# Editing a minibinder against a DinB-like protein from Geomicrobium

Target, a DinB-like domain-containing protein from unclassified Geomicrobium (possibly a single domain of it): MQHDAFINDEVTQLCRLNDTTLTAPIAPEKWSIKEIIGHMYYWDGYLCEHVLPYIEESVSLPEFPSHDEFNQKAMEKIQRRSPKEVLQQFLRQRRKLITAFSKHPDSLVFTIREGLEDVPYTIQQLRHDFLEHDEHHLLQIRQFLSDRSVDSPNS

Starting binder, 67 residues in three helices: MTREEFLRAIERMRFRLAFSGDPSDSRESRRALRAEAKRLFEKLRASDLSEDERERLVAFIESVFRD

A model of the two together, with the target as the first chain:
């Protein structure tokens, strides 16, 4: 709950950055802030459209899509969008995701198919797994912005 | 560890790989996760799960790294 609000606050601050900063790769061969946030936007959309509406007690859900294909399609879809449009789309989608999670008790048990196994989840565990993913990406963004600030003003 | 705890630990590894960002980030994640897989194999060997359950979970760990 509180962590989700912190993520939206951080992305709101990213909207203040200029387009050049938002589209620069964070390191050679890595995504830019626009691409990272767009990637998160499309996975939030997947949860909202294909997972959370179908969760019932003891229901087994189909496995997540191939991440390479999903991510490649996401990059193609955002290619012509401005970075600020992508960030604003993420903010709206994340608010929908938070509402979608709140419709279920944290202790609700379900399964997701992964290969030959049905992996048990609670709502709380699913939220936590995606939160770790968000934190991974936000740490990369923070490091990139910190490096640009330190290299510029003190040299 | 119980069978369910193994399933969740393996799924969390899959999450970290599946939701890695660009290809460079995916390669780094694969490298780190192989060390974690080795630790899980050791825990499986020490577990009180049946031989059939251990074999299934070994296959599940290995499946994280396919594709």
């Amino acid at each position: 709950m509180q962590h989700d609000a912190f993520i939206n606050d951080e992305v709101t601050q990213l909207c203040r950055l200029n387009d050049t900063t938002l589209t620069a790769p964070i390191a050679p061969e890595k995504w830019s802030i626009k691409e990272i946030i767009g990637h998160m936007y499309y996975w939030d959309g997947y949860l909202c459209e294909h997972v959370l509406p179908y969760i019932e007690e003891s229901v087994s859900l189909p496995e997540f899509p191939s991440h390479d294909e999903f991510n490649q399609k996401a990059m193609e879809k955002i290619q012509r969008r401005s970075p600020k449009e992508v960030l604003q789309q993420f903010l709206r989608q994340r608010r929908k995701l938070i509402t979608a999670f709140s419709k279920h008790p944290d202790s609700l048990v379900f399964t997701i198919r992964e290969g030959l196994e049905d992996v048990p989840y609670t709502i709380q565990q699913l939220r936590h797994d995606f939160l770790e993913h968000d934190e991974h990406h936000l740490l990369q963004i923070r490091q990139f912005l910190s490096d640009r600030s330190v290299d510029s003003p003190n040299s | 560890m119980t069978r369910e705890e193994f399933l969740r630990a393996i799924e969390r590894m899959r999450f970290r790989l599946a939701f890695s960002g660009d290809p460079s980030d995916s390669r780094e994640s694969r490298r780190a996760l192989r060390a974690e897989a080795k630790r899980l194999f050791e825990k499986l060997r020490a577990s009180d799960l049946s031989e059939d359950e251990r074999e299934r979970l070994v296959a599940f760990i290995e499946s994280v790294f396919r594709d």

The target site combined aromatic side chains (Trp43, Phe64, Tyr121, Phe130) and several histidines with a strand region bearing Glu114, Glu117 and Val119, and a loop bearing Lys30 and Trp31. The binder's first helix made most of the contacts. The following loop and second helix reached target Lys30, while the third helix met the strand region.

All structures here were predicted, and effects on binding were computed from them rather than measured.

## Step 1: L7E, A18W

L7E and A18W, both in the first helix, made the modelled interaction much weaker than in the starting design. Binder Leu7 had rested against target Glu117 and Pro120, whereas glutamate found no lasting partner, perhaps because like charges repel. The bulky binder Trp18 reached beyond target His67 to Glu63, Phe64 and Glu114, but binder Phe15 lost contact with that same Phe64.

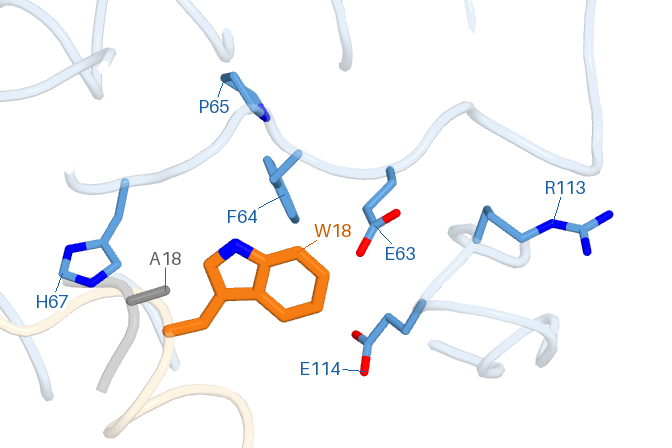
A18W near target Glu63, Phe64, His67 and Glu114, with the old side chain gray, the new one orange and target residues blue. The close-ups each come from a single predicted structure, whose polar contacts are dashed; only those that persist from model to model count as bonds in the text.

## Step 2: E11W, D22N, D25E, R27H

With E11W, D22N, D25E and R27H, predicted binding weakened greatly. Tryptophan removed a negative charge beside target Glu114, but contacts thinned around the binder's loop and second helix. Position 22 let go of target Trp31, position 25 lost its hydrogen bond to target His136, and position 27 lost its salt bridge to target Glu29.

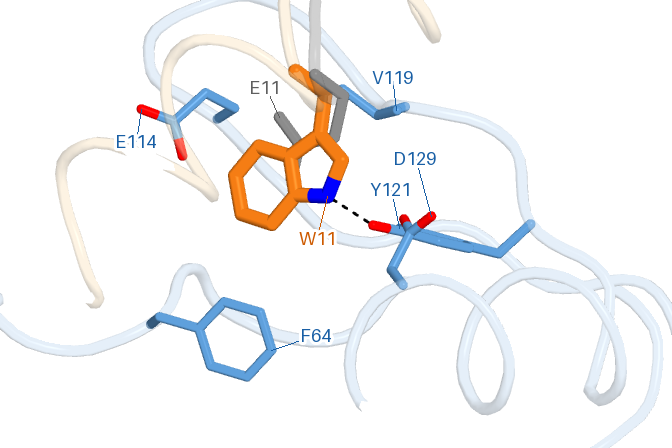
E11W among target Phe64, Glu114, Val119 and Tyr121.

## Step 3: A18P, F60L

The pair A18P and F60L gave a far weaker modelled interaction. Binder Pro18 made a backbone hydrogen bond to target Asn71, though proline may have strained the helix. In the third helix, the smaller Leu60 kept target Glu114 and Glu117 but no longer reached Val119.

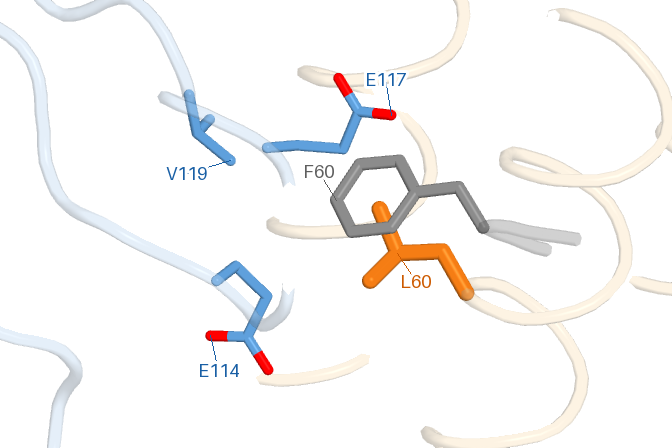
F60L beside target Glu114, Glu117 and Val119.

## Step 4: L7A, R12A, F15H, S24G

Predicted binding fell sharply after L7A, R12A, F15H and S24G. The alanines gave up packing against target Glu117 and Pro120 and a salt bridge to Glu132. Binder His15, more polar than phenylalanine, hydrogen-bonded to target Tyr121 but lost Phe130. Position 24 remained peripheral.

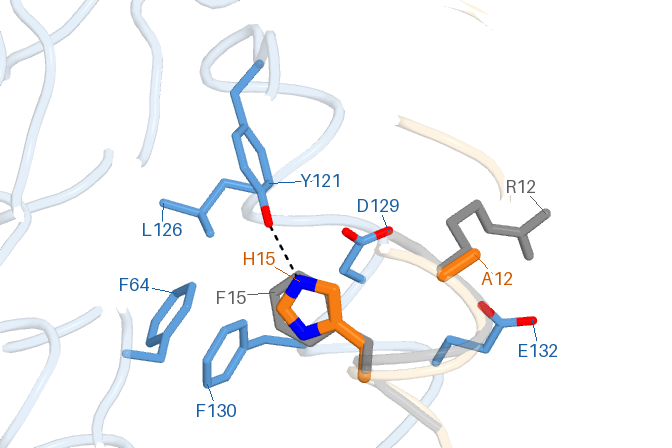
F15H and R12A with target Phe64, Tyr121, Asp129, Phe130 and Glu132.

## Step 5: L7F, R8I, E11H, A18V

Combining L7F, R8I, E11H and A18V weakened the modelled interaction. Binder His11 hydrogen-bonded to target Glu114, Tyr121 and Asp129, and binder Val18 met target Trp43 and Phe64. However, positions 7 and 8 now only grazed the target, and binder Arg3 and Glu28 lost their salt bridges, which may have outweighed the gains.

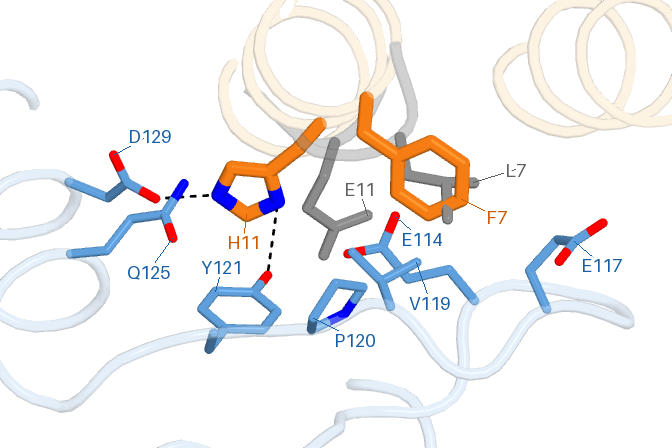
E11H and L7F near target Glu114, Glu117, Tyr121 and Asp129.

## Step 6: L7A, E11F, A18V, D25E

The set L7A, E11F, A18V and D25E came out weaker in prediction. Binder Phe11 added target Ile112 to its neighbours, binder Val18 added target Trp43 and Phe64, and position 25 kept its hydrogen bonds. The cost may have come from shortening binder Leu7 or from losing the hydrogen bond to target Tyr121.

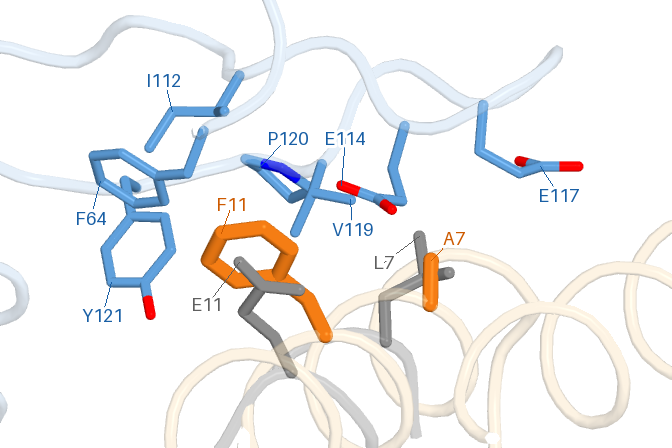
E11F and L7A with target Ile112, Glu117, Val119 and Tyr121.

## Step 7: E11P, F19L, D22N, R27V

The modelled interaction got weaker with E11P, F19L, D22N and R27V. Binder Phe19 had nestled against target Trp43, Phe130 and His133, with backbone hydrogen bonds to His39, His133 and His137. Leucine lacked those bonds and touched only target His133, His136 and His137, suggesting that a ring fits better here. Proline within the first helix may also have hurt.

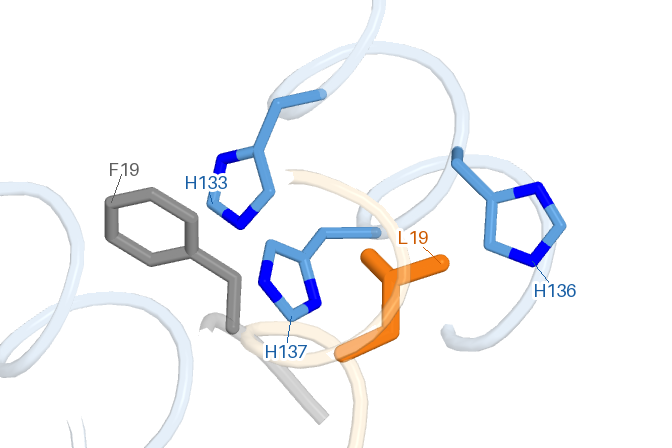
F19L near target His133, His136 and His137, with the old binder laid onto the new pose.

## Step 8: R8A, R56N

R8A and R56N left predicted binding much weaker. Binder Arg8 had leaned on target Gln125, and binder Arg56 had paired its charge with target Glu117. The short, neutral replacements preserved neither interaction, and binder Leu7, Glu11 and Phe15 also lost some packing.

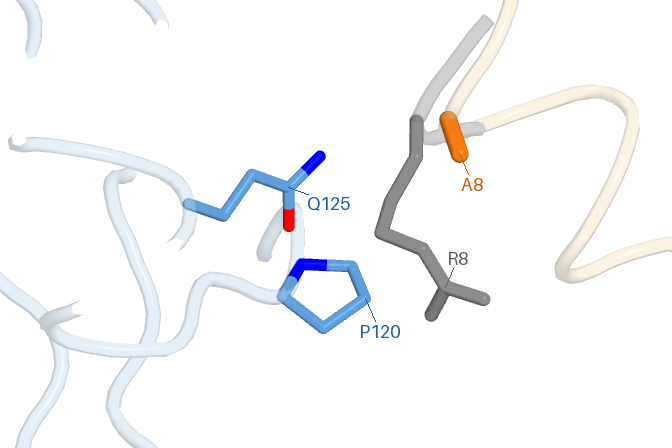
R8A beside target Pro120 and Gln125.

## Step 9: F15V, D22V, E28D, R56H

A large drop in predicted binding followed F15V, D22V, E28D and R56H. The original residues had supplied aromatic packing, contact with target Trp31, and salt bridges to target Lys30 and Glu117. The variant could not be placed reliably, so its contacts offer no explanation.

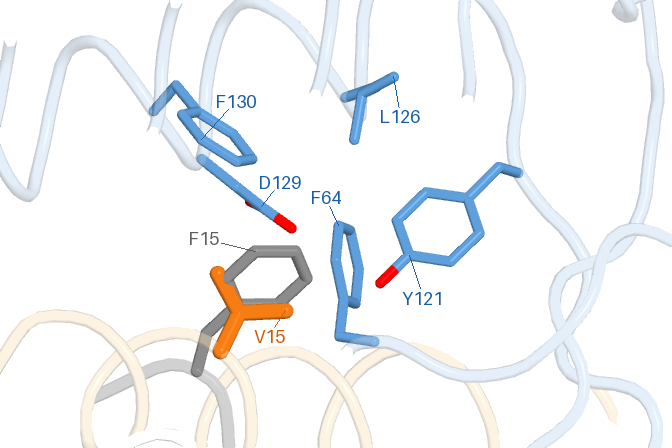
F15V with target Phe64, Tyr121, Asp129 and Phe130.

## Step 10: A18E, F19N

A18E with F19N produced a weaker modelled interaction. Position 18 still touched target His67, but binder Asn19 retained only target His133. A small polar side chain probably could not replace a ring against target Trp43 and Phe130.

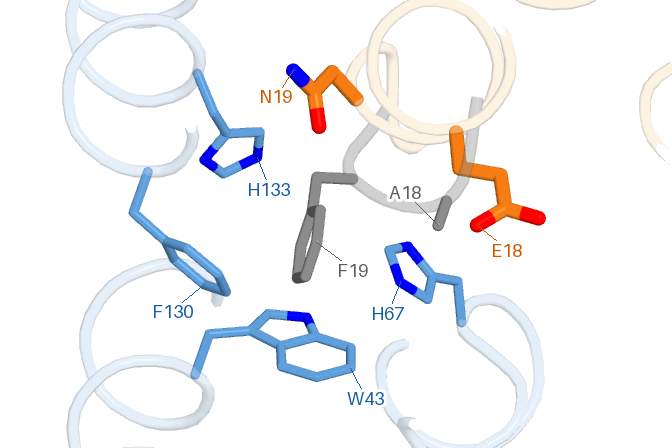
F19N and A18E near target Trp43, His67, Phe130 and His133.

## Step 11: F19V, D22L, R56F, F60L

After F19V, D22L, R56F and F60L, computed binding was far weaker. These edits replaced residues facing the target's aromatic patch, Lys30 loop and strand region at once. No trustworthy binding position emerged, and no single edit can be blamed.

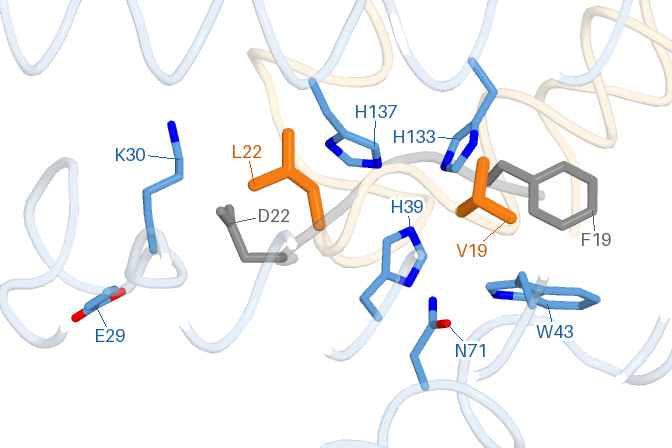
F19V and D22L with target Lys30, His39, Trp43 and His133.

## Step 12: E11R, D22V

E11R and D22V greatly weakened the modelled interaction. Reversing the charge at position 11 created a salt bridge to target Asp129, but binder Val22 lost target Trp31, whose backbone had hydrogen-bonded to the aspartate. Nearby, binder Asp25 lost target His136 and binder Arg27 lost target Glu29, suggesting that the loop region had loosened.

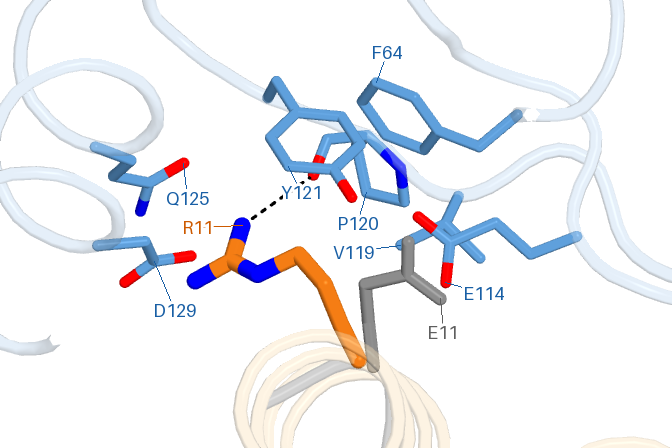
E11R among target Glu114, Val119, Pro120, Tyr121 and Asp129.

## Step 13: F15Q, L17P, F19M, D22Y

The variant carrying F15Q, L17P, F19M and D22Y was predicted to bind much more weakly. Its placement was too uncertain to assign contacts. Removing both interface phenylalanines from the first helix, adding a proline there and replacing the loop aspartate are all plausible causes.

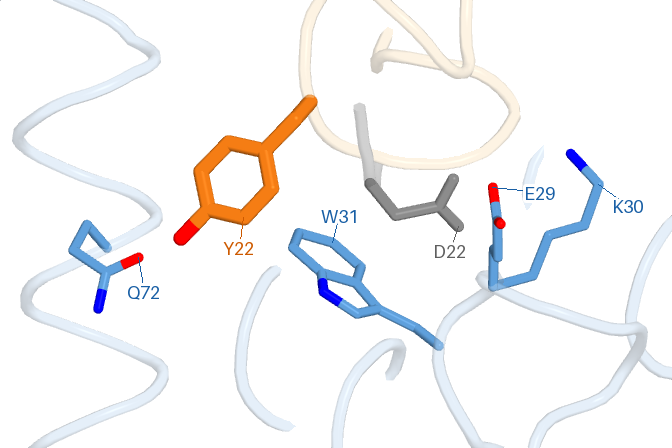
D22Y near target Glu29, Lys30, Trp31 and Gln72, with the variant laid onto the earlier design's pose.

## Step 14: R12N, A18G

R12N and A18G left the modelled interaction about unchanged. Position 12 lost its salt bridge to target Glu132, while position 18 traded packing against target His67 for a backbone hydrogen bond to Asn71. Either the lost contacts mattered little or the changes cancelled. The starting design was still the running best.

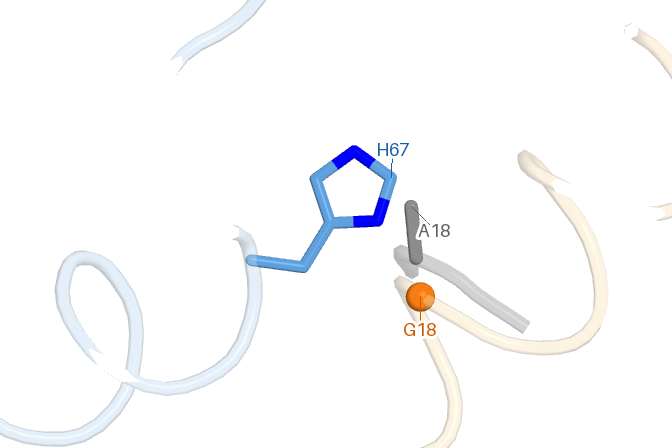
A18G beside target His67.

## Step 15: E11L, A18L

With E11L and A18L, the modelled interaction got stronger, and the variant became the running best. Binder Leu11 removed the like charge beside target Glu114, kept packing there and on Val119 and Tyr121, and added Ile112. Binder Leu18 extended from target His67 to Trp43 and Phe64, and binder Arg14 gained a salt bridge to target Glu63.

Leucine plausibly suited both largely nonpolar surfaces, though neither edit was tested alone. Step 6 made similar contacts yet fared worse, so side-chain shape or keeping binder Leu7 and Asp25 may have mattered.

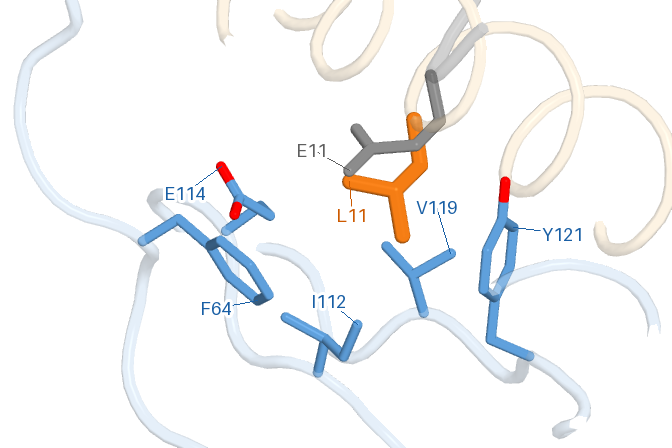
E11L among target Phe64, Ile112, Glu114, Val119 and Tyr121.

## Step 16: L17V, S26I, R30Q, F41R

Adding L17V, S26I, R30Q and F41R to the running best strengthened predicted binding, and all were kept. In the second helix, Ile26 settled against target His67, which serine had only brushed. Binder Val17 stayed marginal, and positions 30 and 41 had no stable target contact before or after. Binder Ser20 shifted its hydrogen bonding from target His67 to His137. The added nonpolar packing may have helped, but its effect was not isolated.

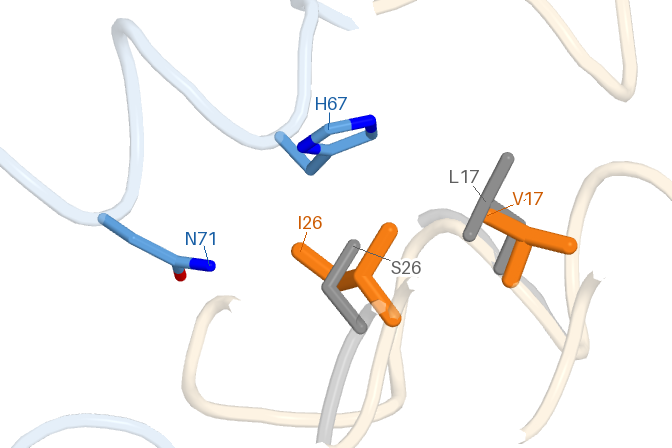
S26I and L17V near target His67 and Asn71.

## What this target wants from a binder

The best design overall carried E11L, L17V, A18L, S26I, R30Q and F41R. Its interface was confidently predicted, and its modelled interaction was much stronger than at the start.

Final sequence: MTREEFLRAILRMRFRVLFSGDPSDIRESQRALRAEAKRLREKLRASDLSEDERERLVAFIESVFRD

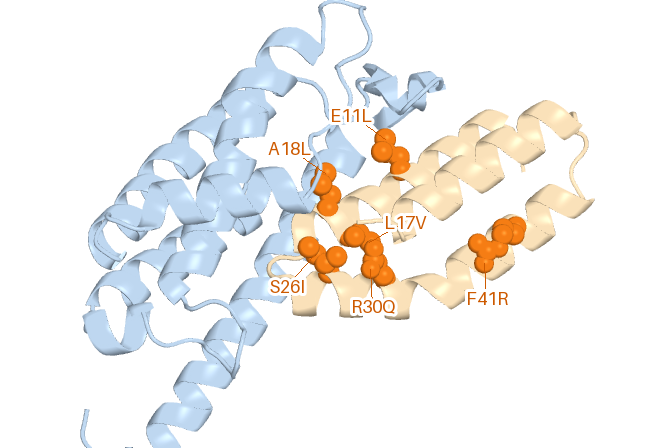
The final complex, with the target pale blue, the binder pale orange and side chains that differ from the start as orange spheres.

The predictions favor a nonpolar face on the binder's first helix: Leu7 and Leu11 against the target's strand region, and Phe15, Leu18 and Phe19 against its aromatic patch. Around that face, they favor binder arginines at 3, 14 and 56 opposite target glutamates, aspartates at 22 and 25 near target Lys30, Phe60 against target Val119, and possibly Ile26 against target His67.

They disfavor combinations that replace binder Leu7, Phe15, Phe19, Asp22 or Arg56, or put proline in the first helix. Because edits always came in groups, these preferences remain inferences. New contacts often accompanied weaker predicted binding, so each gain should be weighed against what the rest of the interface loses.